Scientist: The target is a Chloroflexota protein, the transcription regulator AsnC/Lrp ligand binding domain-containing protein.

Target sequence: MKAHVLVKTQKMETANVVEVMRRVKGVVVADLTFGSYDAIAIVEAEDLNAPGRAIIREIRTLSGILDTITCLAVGATTPAGSR

Starting minibinder: MSRETVREQLKAAIEVIKAYRRSENPRRHIPYAEELLANYRALAEEHGDPELNELLERLTAAYNAFMAAV

Computed backbone of the complex, before any changes:
Amino acid sequence: MKAHVLVKTQKMETANVVEVMRRVKGVVVADLTFGSYDAIAIVEAEDLNAPGRAIIREIRTLSGILDTITCLAVGATTPAGSR
Amino acid sequence: MSRETVREQLKAAIEVIKAYRRSENPRRHIPYAEELLANYRALAEEHGDPELNELLERLTAAYNAFMAAV
Repeated sequence: MKAHVLVKTQKMETANVVEVMRRVKGVVVADLTFGSYDAIAIVEAEDLNAPGRAIIREIRTLSGILDTITCLAVGATTPAGSR
Repeated sequence: MSRETVREQLKAAIEVIKAYRRSENPRRHIPYAEELLANYRALAEEHGDPELNELLERLTAAYNAFMAAV
């Protein structure tokens, strides 16, 4: 399962949040960004959907995070016509 | 995936690609942006709904702007 997590942080907290997210098991990318959100993370779960949801919940509870939006990628359910 | 879920995921995907373009390391995100567009194009086309097609156009535009910037 892959998930793309958009993160809004408290002012001045973004660099710390990104560094902490990079240490979460299953987070393969975490970067600063600009615009409506302050950071983005990519989560890969190698086993099952439940491990992926646990990783996203861990991110969501980090100090300095105001809001998250998750975009799930293919891998949890095989849509008709995919690959 | 339901029509309502595809709609919400398309909105999120547009924001994801915008964030990739503006990120610290945009080129690192290229394969993820390509996969995201291909996935949601297929899903939107299966439903044939005008709202989903409009969101797909927005997603495609965001992807094209991202690729032009990298």

All binding outcomes here are predicted from computed structures of the two proteins together, and nothing is measured.

What does E15D/S23N do to the binder?

Colleague: Predicted binding is weaker. Asp15, in the first helix, settles against the target's Tyr37, and Asn23, in the loop, meets target Asp31 and hydrogen-bonds to the Leu32 backbone. Both original residues only grazed the target. However, binder His29 loses its packing on target Val29, which may offset the gains. We keep the starting design.

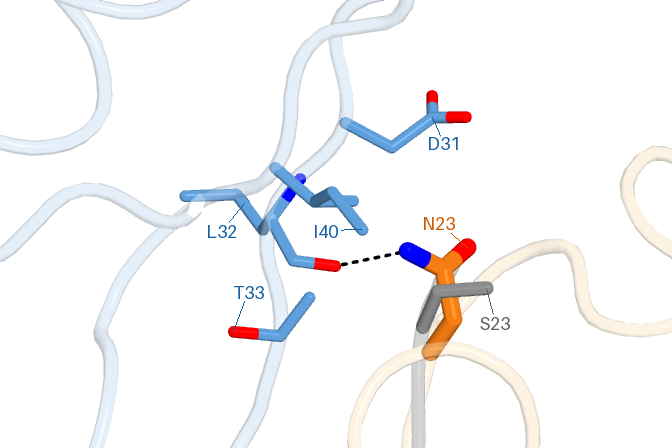
S23N near target Asp31, Leu32 and Thr33, with the old side chain gray, the new one orange and target residues blue. Throughout, dashed lines are the polar contacts of just the one model drawn; the text goes by what most predictions agree on, which may be fewer bonds.

Scientist: What about N39V/A42G, in the second helix?

Colleague: This mutant is expected to be a stronger binder and becomes the working design. Val39 only brushes target Ala73 and Val74, and position 42 has no lasting contact before or after. Binder Leu36 does gain packing on target Cys71, so the benefit may be indirect.

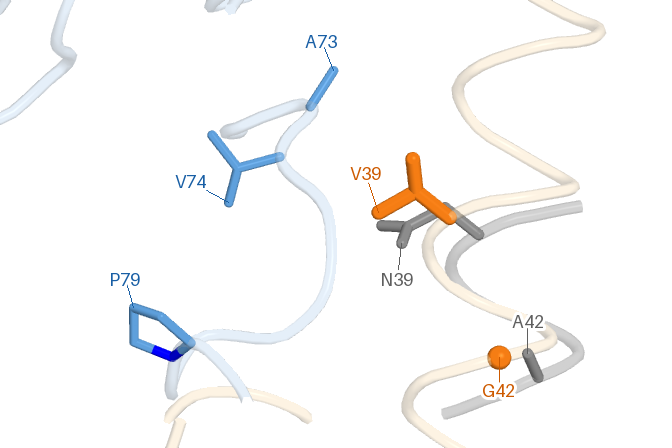
N39V/A42G with target Ala73, Val74 and Pro79.

Scientist: And E35R/L36A, in the same helix?

Colleague: Predicted binding is much weaker, and the mutant cannot be placed reliably on the target. Binder Glu35 had a salt bridge to target Lys2, and Leu36 rested on target Cys71. Arginine would plausibly repel that lysine, while alanine removes most of a hydrophobic side chain. Either could be responsible.

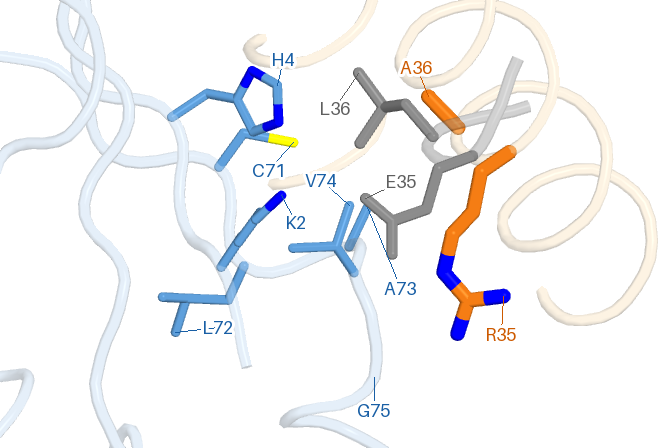
E35R/L36A with target Lys2, His4 and Cys71.

Scientist: How does H29Y/E46F fare?

Colleague: It gives stronger predicted binding, so both mutations join the working design. Binder His29 touched and hydrogen-bonded to target Asp31. Tyr29 does the same but also reaches target Val29, Ile40 and Ile42, and a larger ring with a hydroxyl seems suited to this hydrophobic strand surface beside an acid. Phe46 adds a contact with target Pro79 where glutamate had none, so the credit may be shared.

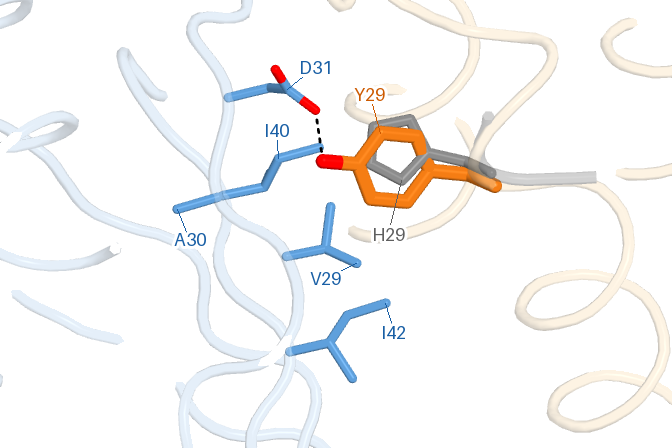
H29Y with target Val29, Asp31, Ile40 and Ile42.

Scientist: What happens with R28K/L36N, both in the second helix?

Colleague: We expect a far weaker binder. Lys28 preserves the arginine's packing on target Val29 and its salt bridge to Asp31. Binder Leu36, which now lies against target His4, becomes a polar asparagine that hardly reaches it, and binder Tyr20 loses its packing on His4 too. That makes position 36 the likelier cause.

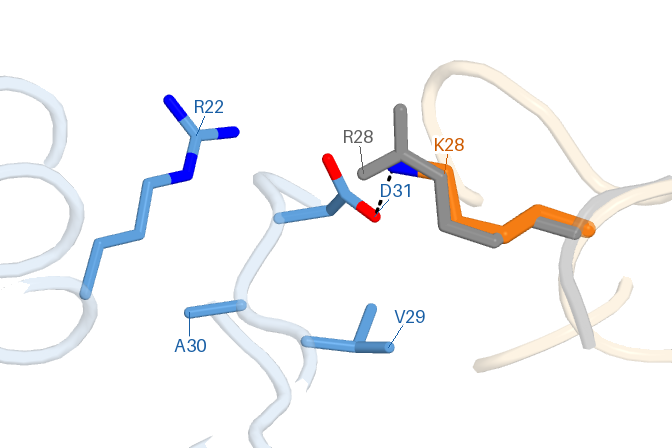
R28K with target Arg22, Val29 and Asp31.

Scientist: Back in the first helix, what about E15I/A19G?

Colleague: Predicted binding is much weaker. Ile15 gains hydrophobic contacts with target Leu6, Tyr37 and Ile69. Gly19 keeps the backbone hydrogen bond to target Thr33 but loses the alanine's packing against it. Glycine also tends to destabilize helices, so it may cost more than the isoleucine adds.

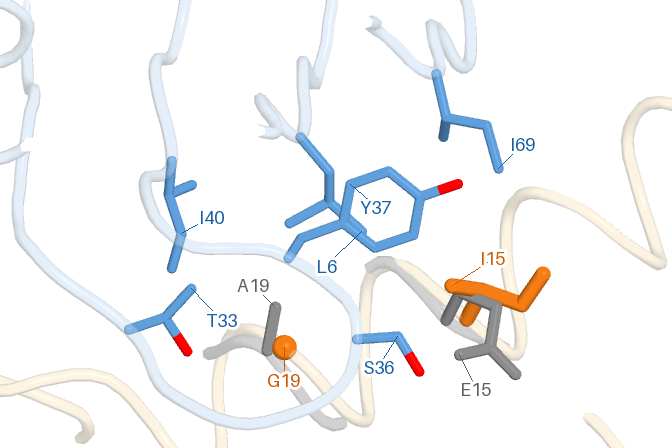
E15I/A19G with target Leu6, Thr33, Tyr37 and Ile69.

Scientist: What comes of L36H/L43T in the second helix?

Colleague: The mutant is expected to be a much weaker binder. His36 still meets target His4 and adds Cys71, while Thr43 gives up only a faint contact with target Thr77. Farther away, binder Glu24 and Asn25 lose contacts with target Asp31. Replacing two leucines with more polar residues may disturb how the helix sits.

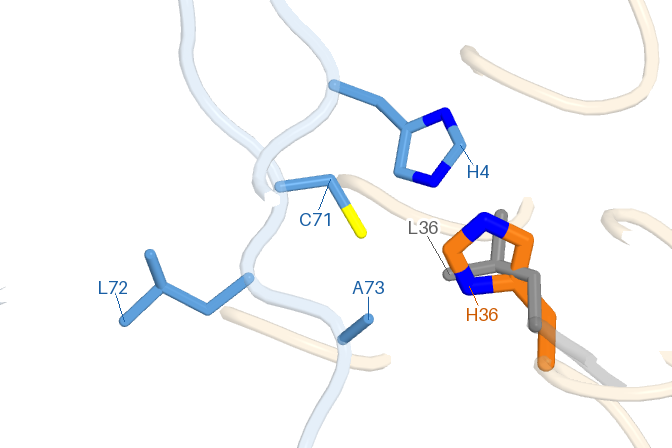
L36H with target His4 and Cys71.

Scientist: And N25K/Y32I, in the loop and second helix?

Colleague: Much weaker binding is predicted. Binder Asn25 hydrogen-bonded to target Asp31, but Lys25 finds no stable partner despite its complementary charge. Binder Tyr32 spanned target Lys2, Val29 and Ile42, whereas the smaller isoleucine keeps only Ile42 and adds His4. Both mutations give something up, so I can't single one out.

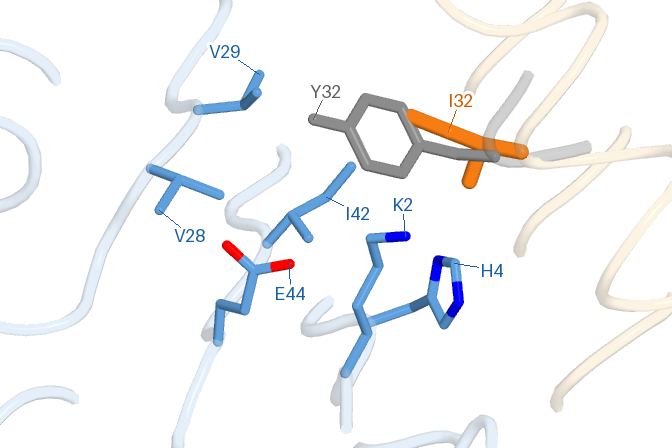
Y32I with target Lys2, His4, Val29 and Ile42.

Scientist: What does M1L/R22K do?

Colleague: It makes predicted binding weaker. The binder's first residue stays clear of the target, and Lys22, in the first helix, lies against target Phe34 just as the arginine did. The contacts don't explain the decline.

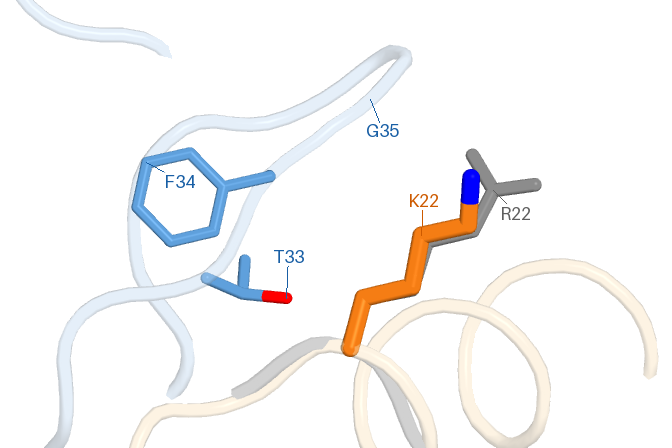
R22K with target Thr33, Phe34 and Gly35.

Scientist: How about A13M/N25K?

Colleague: This should be a far weaker binder, by the prediction. Met13, in the first helix, presses on target Cys71, which alanine only skimmed, but binder Ala12 and Tyr40 both lose their packing on that cysteine. The longer side chain may crowd its neighbors out. Lys25 again forfeits the hydrogen bond to target Asp31.

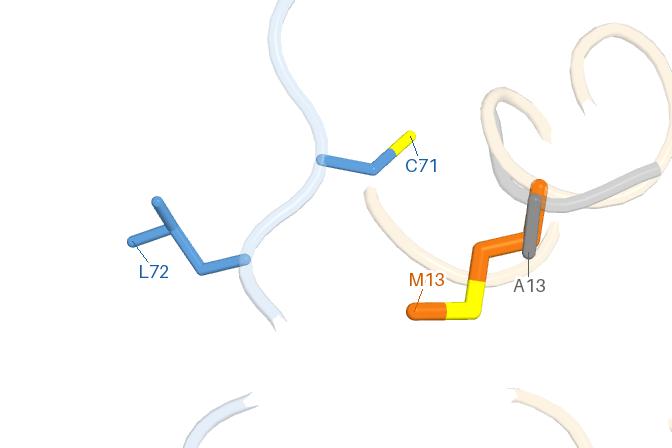
A13M with target Cys71 and Leu72.

Scientist: And the adjacent pair A12G/A13R?

Colleague: Predicted binding is much weaker, with no trustworthy model of the complex. Both binder alanines sat by target Cys71, with Ala12 making the firmer contact. Glycine removes that methyl group, and arginine brings bulk and charge to what seems a tight spot.

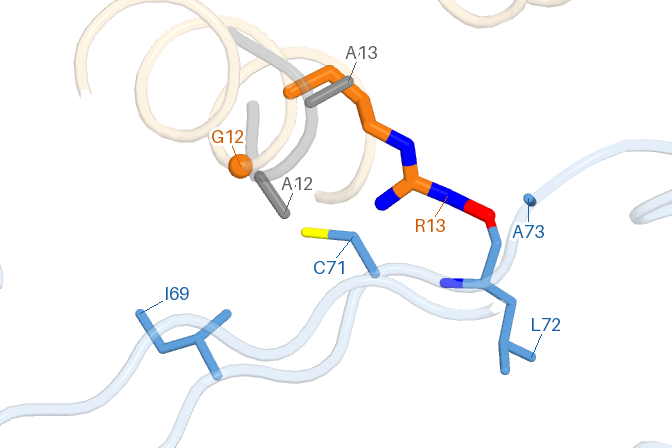
A12G/A13R with target Ile69, Cys71 and Leu72.

Scientist: What is the outcome for A13M/Y29W?

Colleague: A much weaker binder is expected. Trp29 reproduces the tyrosine's contacts, and Met13 reaches target Cys71 and Leu72. Yet binder Gln9 loses its hydrogen bond to the target's Thr70 backbone, and binder Glu24 and Asn25 lose contacts with target Asp31. Extra bulk at either position may shift the binder. Every enlargement of Ala13 has fared badly, though always alongside another mutation.

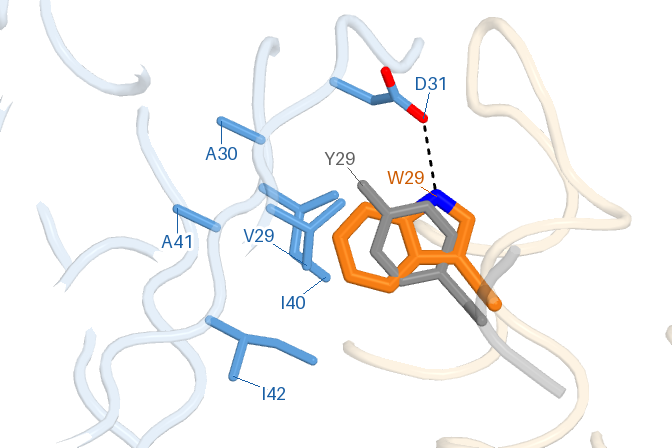
Y29W with target Val29, Asp31, Ile40 and Ile42.

Scientist: What about Y20M/N25R, in the first helix and loop?

Colleague: Predicted binding is much stronger, and this becomes the working design. Arg25 replaces the asparagine's hydrogen bond with packing and a salt bridge to target Asp31, despite the positive target Arg22 nearby. Binder Arg28 gives up its own bridge to that aspartate. Since lysine at 25 never engaged, arginine's reach and broad charged group may matter more than charge alone. Met20 keeps the tyrosine's contact with target Ile40 but drops those with His4. Its flexibility might ease the fit, and the two effects can't be separated.

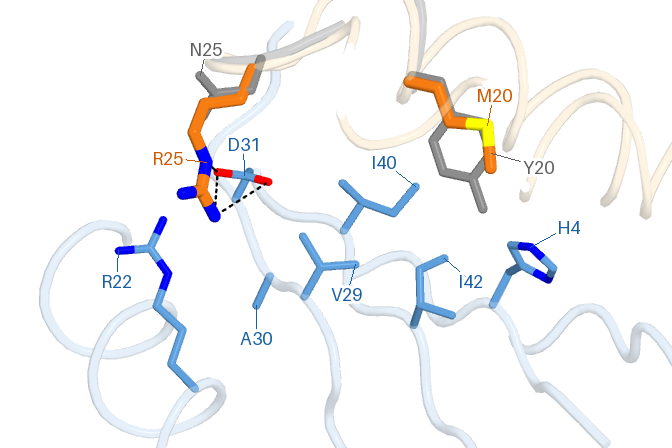
Y20M/N25R with target His4, Arg22, Asp31 and Ile40.

Scientist: What happens when R22L/R28M removes two binder arginines?

Colleague: Predicted binding is essentially unchanged, so the working design stays. Leu22 leans on target Phe34 as arginine did, and position 28 now only grazes target Val29 with either residue. Neither charge seems essential in this design.

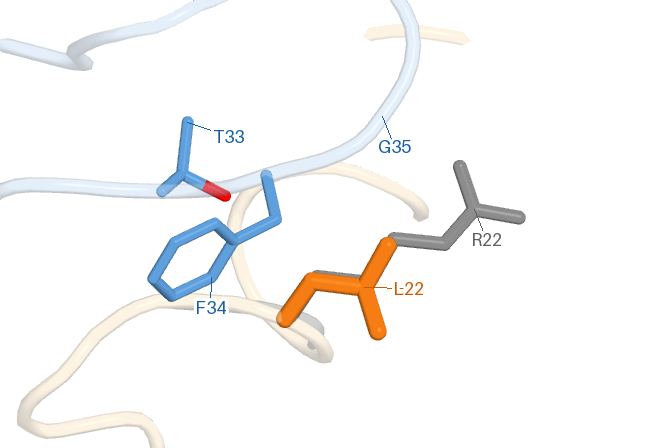
R22L with target Thr33, Phe34 and Gly35.

Scientist: And S23L/Y40V, in the loop and second helix?

Colleague: We expect a much weaker binder. Leu23 packs against target Asp31, Thr33 and Ile40, but the serine's backbone hydrogen bond to Thr33 disappears, as does the salt bridge from binder Glu24 to target Arg22. Binder Tyr40 covered target Cys71 and hydrogen-bonded to the Leu72 backbone. Valine is too short to do either well and has no hydroxyl. The new packing apparently can't repay those losses.

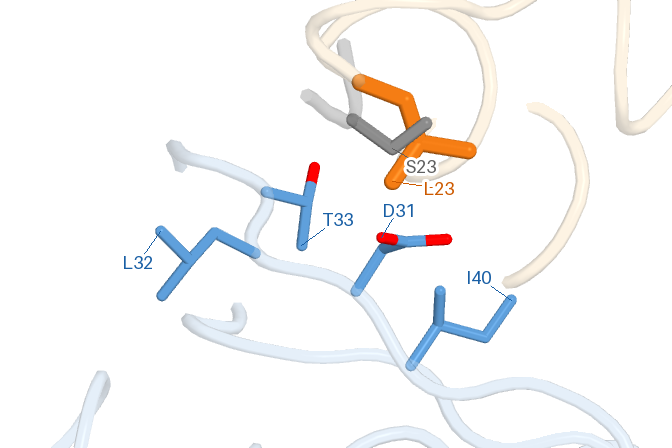
S23L with target Asp31, Thr33 and Ile40.

Scientist: How does V39D/F46E do in the second helix?

Colleague: Its predicted binding is weaker. Asp39 touches target Val74 more closely than valine did and hydrogen-bonds to the Val74 and Gly75 backbone. Position 46 now has no persistent contact with either residue. The contacts don't account for the result, though the cost of stripping water from an aspartate could contribute.

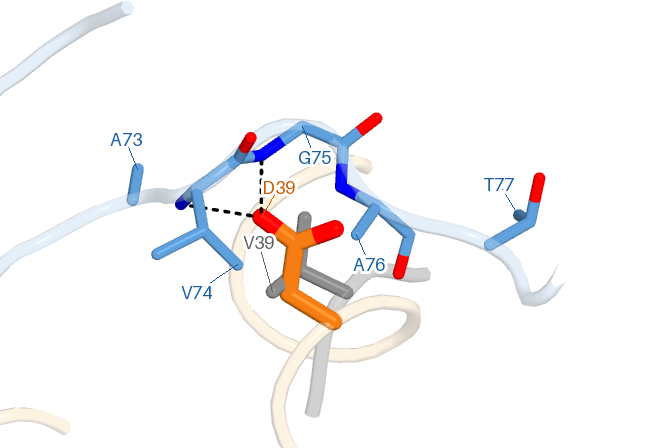
V39D with target Val74 and Gly75.

Scientist: What about replacing two glutamates with E24Y/E35M?

Colleague: That mutant is expected to be a weaker binder. In the loop, Tyr24 retains a backbone-to-backbone hydrogen bond with target Leu32 but loses the salt bridge to target Arg22 and the packing on Asp31 and Leu32. Met35 touches target Lys2, Ala73 and Ala76 but cannot pair with the lysine's charge. The two salt bridges seem worth more than the added hydrophobic contact.

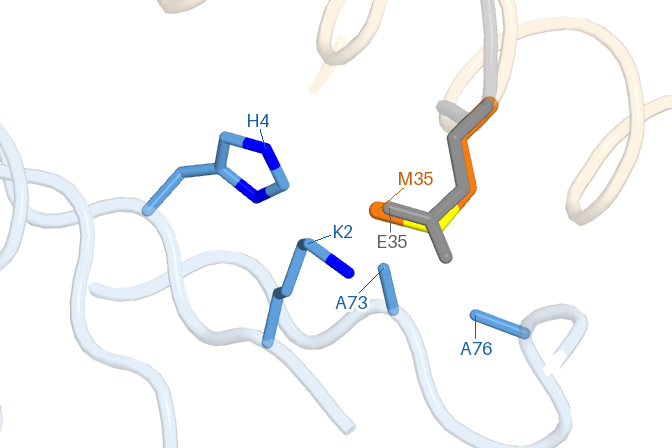
E35M with target Lys2, Ala73 and Ala76.

Scientist: And Y32N/H47F, in the second helix?

Colleague: Predicted binding is far weaker, and the mutant's placement is uncertain. Binder Tyr32 lay across target Lys2, Val28 and Ile42, a surface that a small polar asparagine is unlikely to cover. His47 had no regular contact, so I suspect the lost ring, which also fits the isoleucine result at 32.

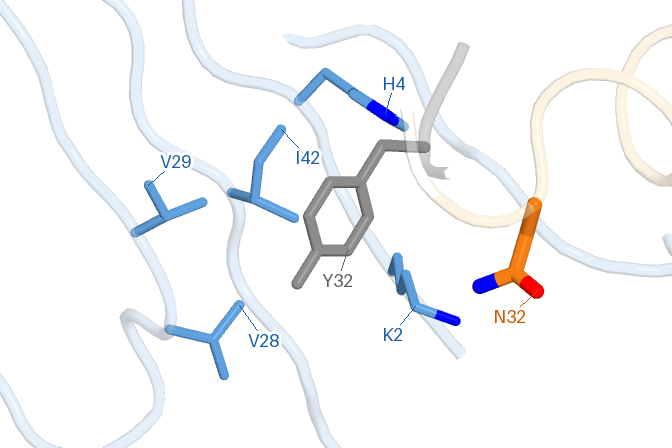
Y32N, laid onto the earlier design's pose, with target Lys2, Val28 and Ile42.

Scientist: What does S23T/E35M give?

Colleague: Weaker predicted binding. Met35 again trades the salt bridge to target Lys2 for packing alone. Thr23 meets target Asp31 but loses the backbone hydrogen bond to Thr33, and binder Glu24 loses its bridge to target Arg22 and its backbone-to-backbone bond with Leu32. A branched side chain may reshape this loop.

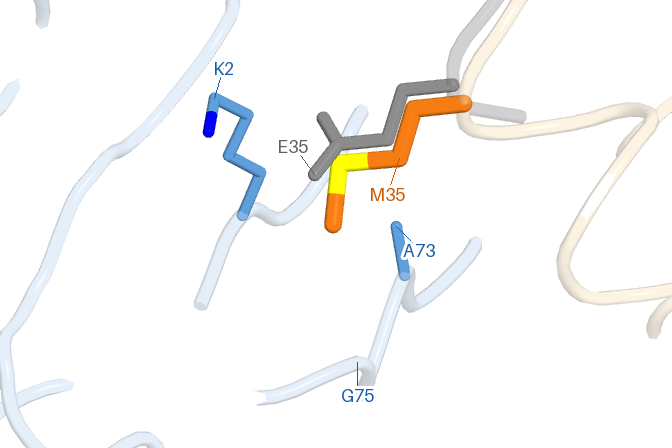
E35M with target Lys2, Ala73 and Gly75.

Scientist: Which design comes out best overall?

Colleague: The one carrying Y20M/N25R/H29Y/N39V/A42G/E46F. Its modeled interface is confident, and it is expected to be a much stronger binder than the starting design.

Final sequence: MSRETVREQLKAAIEVIKAMRRSERPRRYIPYAEELLAVYRGLAEFHGDPELNELLERLTAAYNAFMAAV

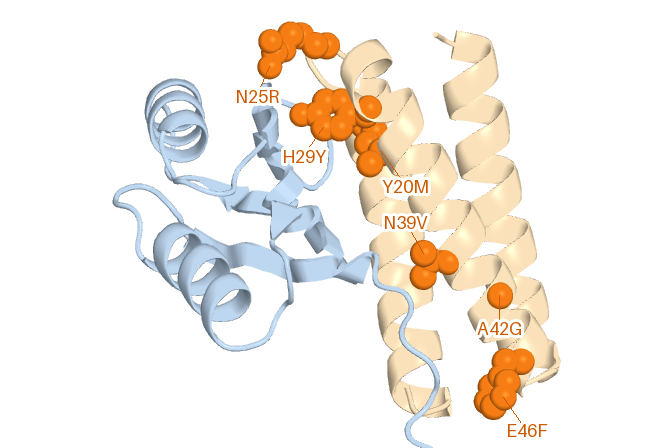
The final complex, with the target pale blue, the binder pale orange and side chains that differ from the start as orange spheres.

Scientist: So what does this target want from a binder?

Colleague: The predictions favor hydrophobic cover over its strands, with matched charges around the edges, though paired mutations leave individual preferences tentative. On the binder's second helix, that means tyrosines at 29 and 32 over the patch around target Ile42, leucine at 36 against target His4, and tyrosine at 40 for target Cys71 and the Leu72 backbone. On the first helix, Gln9 hydrogen-bonds to the target backbone, Val16 and Met20 supply hydrophobic packing, and alanines suit the close approaches at 12, 13 and 19.

For charge, they favor binder Arg25 opposite target Asp31, binder Glu24 opposite target Arg22, and binder Glu35 opposite target Lys2, with a small serine at 23 in the loop. They argue against bulk at 13 or 23, glycine at 12 or 19, lysine at 25, smaller or polar replacements at 32, 36 and 40, and trading those salt bridges for extra packing.